# Editing a nanobody against the Leucobacter tail terminator

Target, the tail terminator from Leucobacter: MSEFDAVRSLLADQPMLSGRVKDTAVTDRGEVVRDNYVVLFGAGPDELDDARYGSIPRPESDAEFEFPGRAVGTDPEAVRLILHAVRQVVGRKPLVAGRRCDPVVVDFDSVKVDNSVSPPLYFSDFWVRFWSRRA

Starting nanobody, numbered sequentially along the chain: QVQLQESGGGLVQAGGSLRLSCAASGSIFSDYVLGWYRQAPGKQRELVAVILKSITLNADSVKGRFTISRDNAKNTVYLQMDSLRPEDTAVYYCNAQDVDDVPIDYWGQGTQVTVSS

Predicted complex (target, then binder):
């Protein structure tokens, strides 16, 4: 399980976010998701390759991770509720086999409107940061 | 400081309805996330529903059957439970959290809901 997967699990374990942590902001058919939810970005091998200095089989070094996320809602207060749930992961440690992760910190942006869709959606970007250290 | 008192629990037949009430003593601000959680015997406490101002979130297991609401003038939050099933049997707890705060929350003492088949 990667650092990304561990952070996604921290979010998904929040009661208010059960069933609300998504991999994309669009449906399988490319339509904008209209719901109250969270997306965590940075999934994929390419984002994790920069966290490992050198090439395999070099020992993995300590690395700082930052995963951008977006809280989305159909109303600004819905975004505030979703952000409240995200805030509950502050101070928790991602669980990654073979690593010692520091407690996460989260930075939050203000709530904004997406007027490119109708009815508008509301969102707030956030960033989950932590160090993942050698065990 | 907020103290929460639940009421309205009891025994009901499957398919029936109950309304739970949670009265708060002290100040409840509009920026509190108010909620209902439940705990069945041998299980972990789980979210039922939360409300922030007029925005609600329900657990998938109760969506379409339970409705959370609030009356700020009475300092009271409600859970209307319709189409009750035996698996809804649990102790139901009222909860209040400041929307901007971690980890301070307030819990009621709980009220028992028992749904007979």
């Amino acid at each position: 399980m990667s650092e990304f997967d561990a952070v996604r699990s921290l979010l998904a374990d929040q009661p208010m976010l059960s069933g609300r942590v998504k991999d994309t902001a669009v449906t399988d058919r490319g339509e904008v998701v209209r719901d109250n939810y969270v997306v965590l970005f940075g999934a994929g091998p390419d984002e994790l390759d920069d966290a490992r200095y050198g090439s395999i089989p070099r020992p993995e070094s300590d690395a700082e991770f930052e995963f951008p996320g977006r809280a989305v809602g159909t109303d600004p207060e819905a975004v505030r509720l979703i952000l409240h749930a995200v805030r509950q992961v502050v101070g928790r440690k991602p669980l990654v086999a073979g690593r010692r992760c520091d407690p996460v910190v989260v930075d939050f942006d203000s709530v904004k409107v997406d007027n490119s869709v109708s009815p508008p959606l509301y969102f707030s970007d956030f960033w989950v940061r932590f160090w993942s250290r050698r065990a | 400081q907020v103290q929460l008192q639940e009421s309205g629990g009891g025994l009901v037949q499957a398919g029936g309805s109950l309304r739970l009430s949670c009265a708060a003593s002290g100040s409840i601000f509009s920026d509190y996330v108010l909620g209902w959680y439940r705990q069945a015997p041998g299980k972990q406490r789980e979210l039922v529903a939360v409300i922030l101002k007029s925005i609600t979130l329900n657990a998938d297991s109760v969506k379409g059957r339970f409705t959370i609401s609030r009356d700020n003038a009475k300092n009271t939050v409600y859970l209307q439970m319709d189409s009750l099933r035996p698996e809804d049997t649990a102790v139901y707890y009222c909860n209040a959290q400041d929307v901007d705060d971690v980890p301070i929350d307030y819990w009621g003492q709980g009220t028992q809901v028992t749904v007979s088949s």

All structures and binding effects described here are predicted by computation, not measured.

## L to E at position 52, I to L at position 55, D to H at position 98

In the binder's CDR2, L52 rests against target R80 and L81, and I55 against target D75, E77 and A78. In CDR3, D98 grazes target H84. Predicted affinity falls sharply, and the starting design remains the current lead. The candidate cannot be placed reliably on the target, so contacts offer no explanation and no single edit can be blamed.

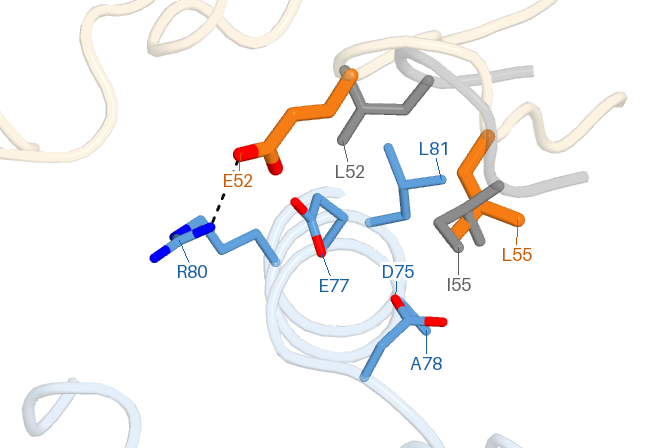
The edits at positions 52 and 55 near target E77, R80 and L81, with old side chains gray, new ones orange and target residues blue. Only one of the repeated predictions is pictured each time, with dashes for its possible hydrogen bonds; only those that persist from model to model count as bonds in the text.

## V to I at position 33

Binder V33, in CDR1, lies against target L81 and H84. This edit brings a predicted gain, and the candidate becomes the current lead. I33 keeps both contacts and also reaches target M16, although binder L52 loses touch with target R80. The extra carbon probably fills space between the hydrophobic M16 and L81.

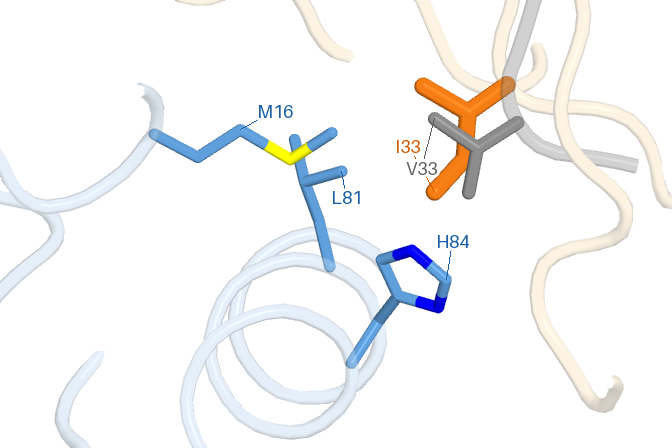
V to I at position 33, with target M16, L81 and H84.

## L to W at position 52

Binder L52 now touches only target L81. With tryptophan in its place, predicted binding is essentially unchanged, and the edit is set aside. W52 spans target E77, R80 and L81, but binder D31 and D100 lose their salt bridges to R80, and binder V50 leaves L81. These gains and losses may cancel.

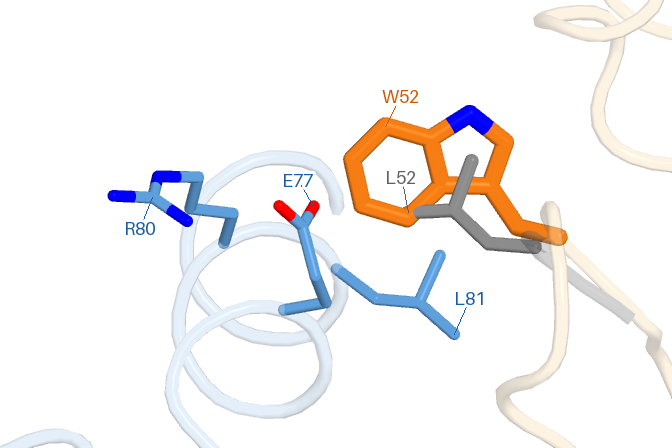
L to W at position 52, with target E77, R80 and L81.

## D to P at position 31, I to T at position 55, D to L at position 100

Binder D31 (CDR1) and D100 (CDR3) each form a salt bridge with target R80, while I55 meets target D75, E77 and A78. The combination is predicted to be harmful and is dropped. T55 keeps those neighbours and adds a hydrogen bond to D75, but neither P31 nor L100 holds a contact. Binder V99 also loses its backbone hydrogen bond to target R87. Removing both acidic partners of R80 is a plausible cause, though the edits are not separated.

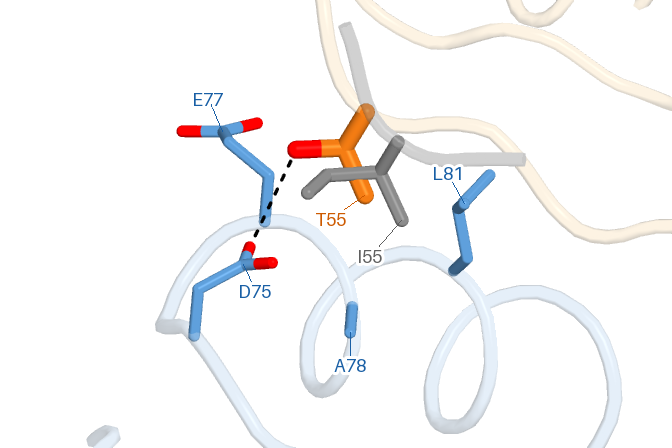
I to T at position 55, with target D75, E77, A78 and L81.

## Q to E at position 97

Binder Q97, in CDR3, forms a hydrogen bond with target H84. Predicted affinity holds steady, so the current lead stays. E97 makes the same bond, suggesting that either an amide or a carboxylate can serve this histidine.

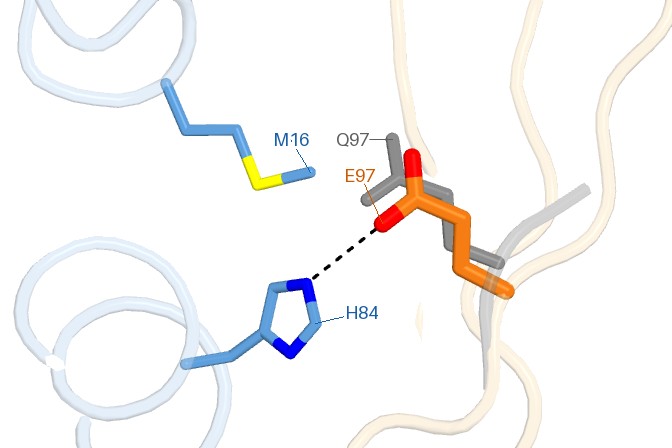
Q to E at position 97, with target M16 and H84.

## V to I at position 102

Binder V102, in CDR3, leans on target R87. The edit is predicted to be harmless, but brings no gain and is not kept. I102 has no persistent target contact, which implies that the valine's contact contributes little.

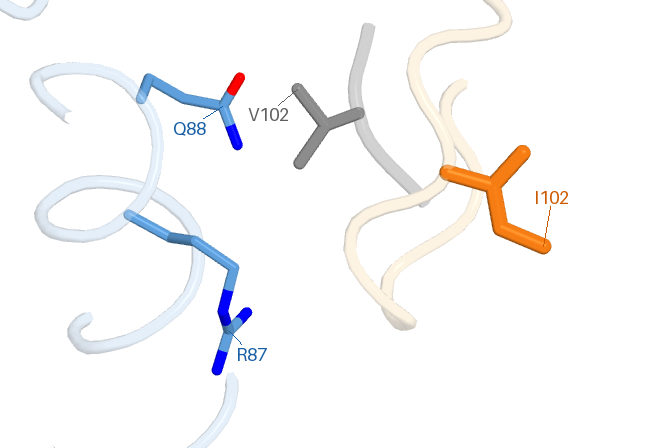
V to I at position 102, with target R87 and Q88.

## D to Y at position 100

This edit replaces the aspartate that pairs the binder's CDR3 with target R80. The result is a predicted loss, and D100 is retained. Y100 lies along R80 and hydrogen-bonds to it, but carries no charge, and the backbone bond from binder V99 to target R87 disappears. As with leucine here, the cost may come from both the missing salt bridge and a disturbed loop.

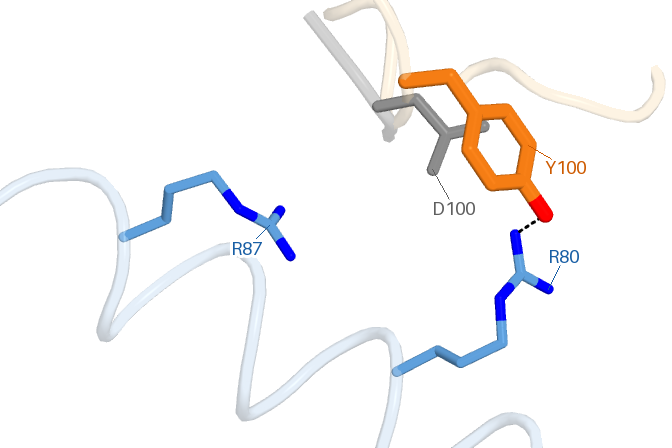
D to Y at position 100, with target R80 and R87.

## L to E at position 52

Binder L52, which contacts target L81, is now changed to glutamate alone. Predicted binding is reduced, and the candidate is discarded. E52 touches target E77, R80 and L81 and forms a salt bridge with R80, but the nanobody shifts. Its framework gains contacts from Y37, Q44 and E46 to target H84, R92 and P15, respectively. Meanwhile, binder D31 parts from target R80, I33 from M16, and L47 from P15. A carboxylate probably sits poorly beside the hydrophobic L81 and acidic E77, where neutral leucine and tryptophan are tolerated.

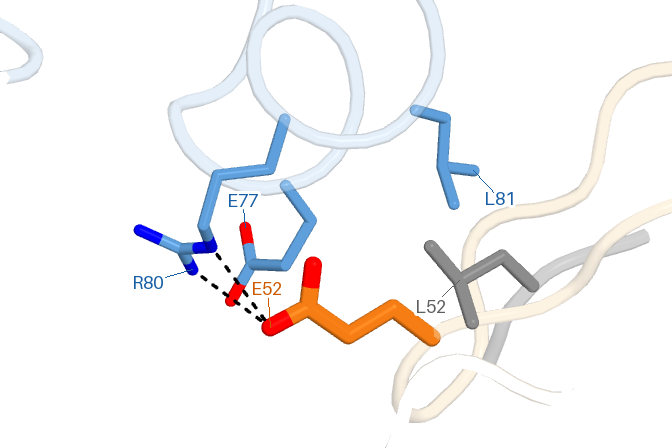
L to E at position 52, with target E77, R80 and L81.

## V to Q at position 99

Binder V99, in CDR3, sits against target R80 and makes backbone hydrogen bonds to target H84 and R87. Predicted affinity falls, leaving the current lead in place. Q99 only brushes H84, and binder D100 loses its salt bridge to R80, although binder P103 gains a contact with H84. A flexible, polar side chain may seat this loop less well than a hydrophobic one.

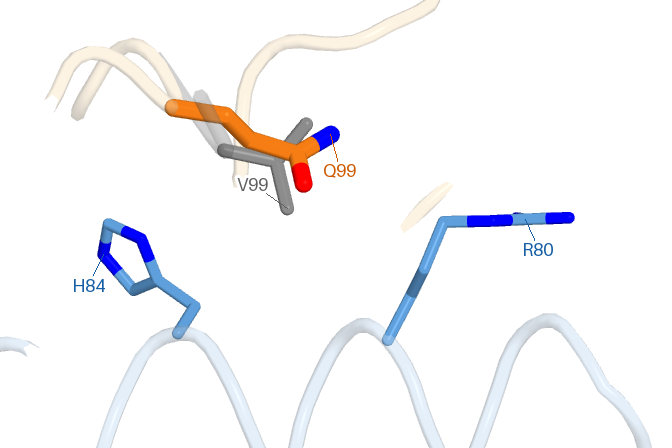
V to Q at position 99, with target R80 and H84.

## D to N at position 101

Binder D101, in CDR3, has only a glancing contact with target H84. Removing its charge makes no appreciable difference to predicted binding, and the edit is not adopted. N101 has no lasting target contact, so the position appears peripheral.

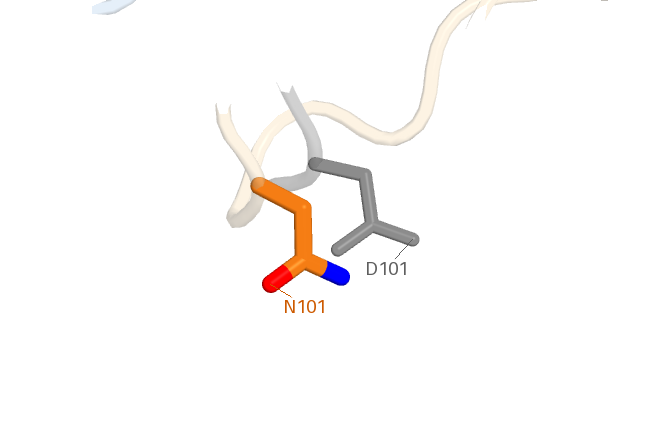
D to N at position 101, with no target residue near enough to be drawn.

## V to E at position 102

Binder V102, next to target R87, is replaced with an acid. There is no clear predicted gain or loss, and the valine stays. Despite its opposite charge, E102 forms no stable contact with the arginine, again suggesting that little depends on this position.

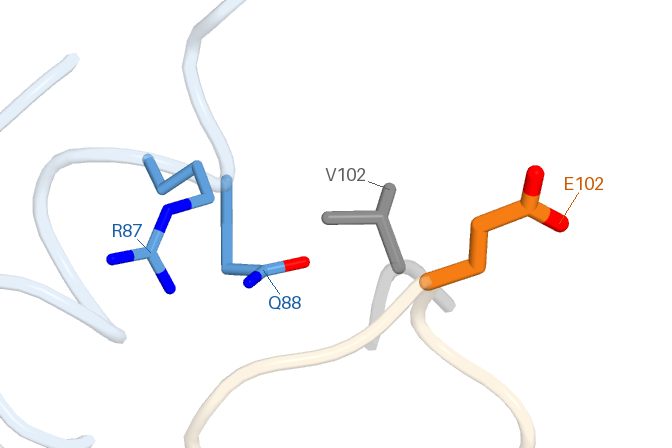
V to E at position 102, with target R87 and Q88.

## L to W at position 52, I to V at position 55, T to I at position 56

In CDR2, binder L52 touches target L81, I55 touches target D75, E77 and A78, and T56 has no regular partner. Predicted binding is improved, and all three edits enter the current lead.

W52 covers target E77, R80 and L81, V55 exchanges D75 for L81, and I56 just reaches target N36. Binder D31 loses its salt bridge to R80 and binder V50 its contact with L81, while binder K53 is no longer near the similarly charged R80. Tryptophan alone gives no predicted gain, so the other edits seem to matter, perhaps because the smaller valine fits better beside the large ring. Their separate contributions are unknown.

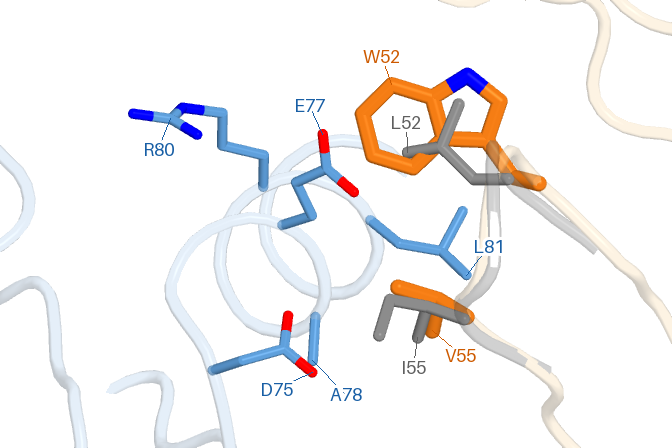
L to W at position 52 and I to V at position 55, with target E77, A78, R80 and L81.

## W to F at position 52, Q to S at position 97, V to H at position 99

Binder W52 spans target E77, R80 and L81, Q97 hydrogen-bonds to target H84, and V99 now rests on that histidine. Together the edits give a predicted loss, and none is kept. F52 misses R80, the short S97 merely skims H84, and H99 has no consistent contact. Binder I33 also leaves target M16, and V55 leaves L81. The interface seems to loosen at several points, and any of the edits could contribute.

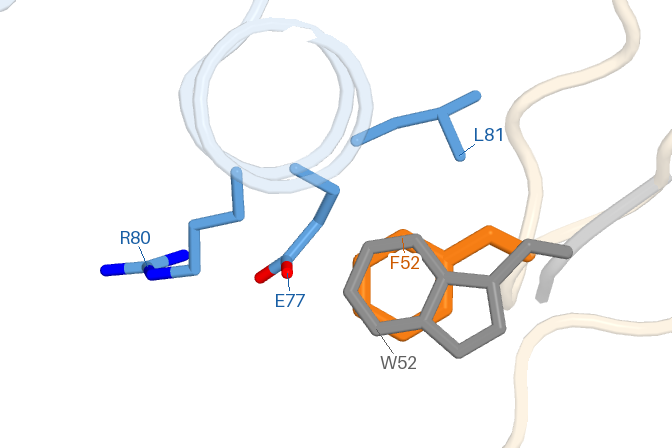
W to F at position 52, with target E77, R80 and L81.

## V to F at position 99

Binder V99 contacts target H84 in the current lead. Predicted affinity rises with phenylalanine, which is carried forward. F99 lies against both target R80 and H84, and binder L57 gains a contact with target M16, although binder K53 again approaches the positive R80. The broad nonpolar ring probably covers the arginine and histidine better than valine or the more polar glutamine and histidine can.

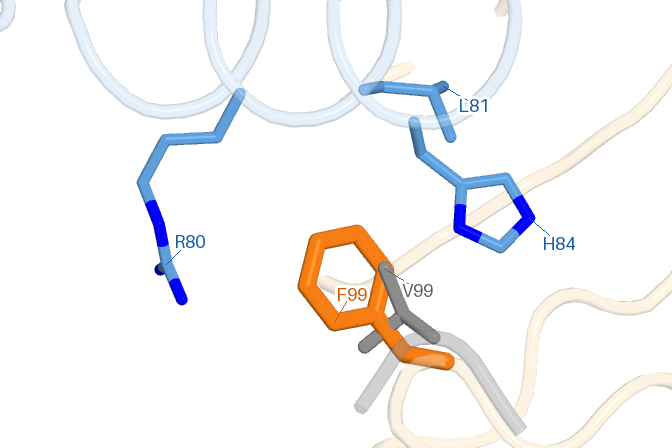
V to F at position 99, with target R80, L81 and H84.

## Q to E at position 97, D to E at position 98, V to P at position 102

Binder Q97 bonds to target H84, D98 grazes it, and V102 now touches target Q88. Predicted binding stays about level, and the edits are left behind. E97 preserves the hydrogen bond, E98 remains marginal, and P102 has no firm contact, while binder F99 additionally reaches target L81. The preserved contacts around H84 may explain the tolerance.

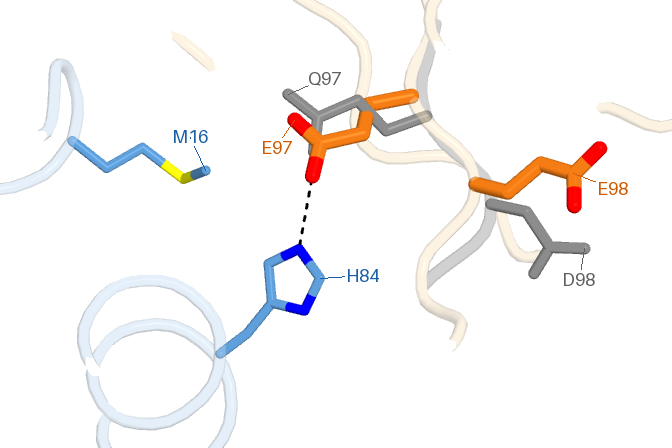
Q to E at position 97 and D to E at position 98, with target M16 and H84.

## S to K at position 54, N to Y at position 58, Q to E at position 97

In CDR2, binder S54 has no sustained contact, and N58 makes a backbone hydrogen bond to target R20. Binder Q97 bonds to target H84. This set is predicted to be roughly neutral and is not taken up. K54 lightly touches target E77, Y58 keeps the backbone bond, and E97 both bonds to and rests against H84. Binder L57 loses target M16, so small effects may offset one another.

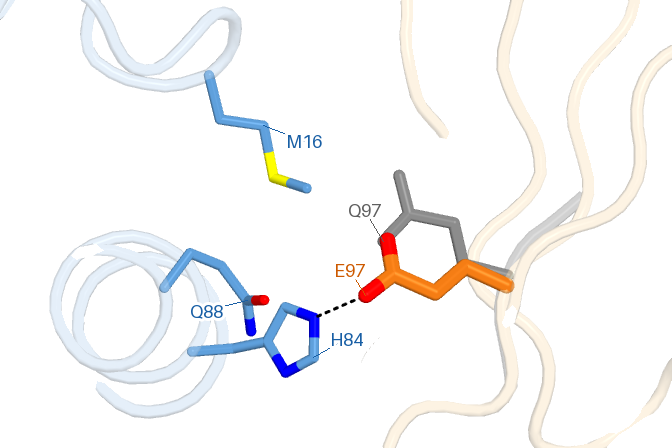
Q to E at position 97, with target M16, H84 and Q88.

## N to Y at position 58

Binder N58, with its backbone bond to target R20, is now changed alone. The edit is predicted to be harmful, and asparagine is retained. Y58 preserves the bond, but binder V50 loses its contact with target M16. Both Y58 candidates lose an M16 contact, hinting at a disturbance there, but the contacts do not clearly explain why only this one fares worse.

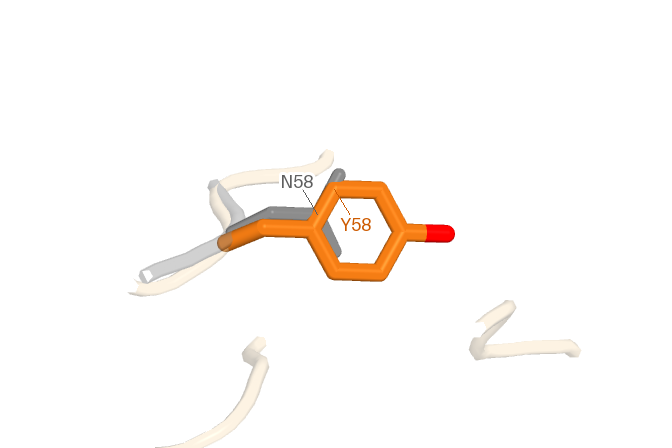
N to Y at position 58, with no target residue near enough to be drawn.

## The final design

The best design overall has this sequence: QVQLQESGGGLVQAGGSLRLSCAASGSIFSDYILGWYRQAPGKQRELVAVIWKSVILNADSVKGRFTISRDNAKNTVYLQMDSLRPEDTAVYYCNAQDFDDVPIDYWGQGTQVTVSS

It carries V to I at position 33, L to W at position 52, I to V at position 55, T to I at position 56 and V to F at position 99. Its interface is modelled with confidence, and its predicted gain over the starting design is large.

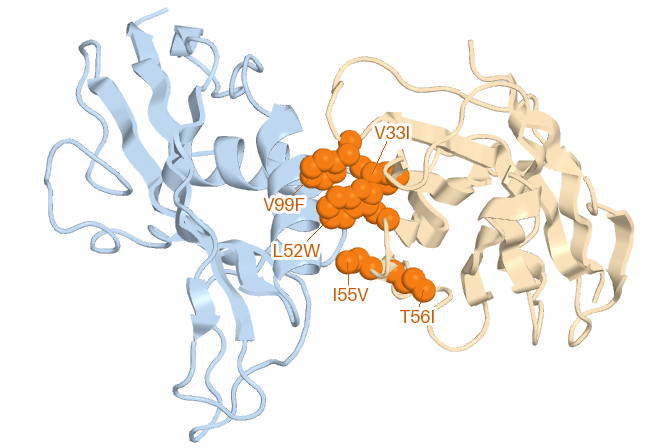
The final complex, with the target pale blue, the binder pale orange and side chains that differ from the start as orange spheres.

## What the predictions favor

The predictions favor hydrophobic coverage of target P15, M16 and L81. Binder I33 and L57 reach both M16 and L81, supported by V50 on M16 and the framework residues Y37 and L47 around P15. Along the target helix bearing E77, A78 and R80, they favor W52 together with V55 and I56, while binder K53 supplies a salt bridge to E77. Target H84 is best served by a nonpolar aromatic at binder position 99 and a hydrogen-bonding glutamine or glutamate at position 97. Binder N58 adds a backbone bond to target R20, and positions 101 and 102 tolerate the substitutions tried.

The predictions argue against an acid at binder position 52, glutamine at 99, tyrosine alone at 58, and trading D100 for a bulky neutral residue, at least in the backgrounds tested. A new salt bridge or hydrogen bond is not enough for a predicted gain when the edit also disrupts neighbouring contacts.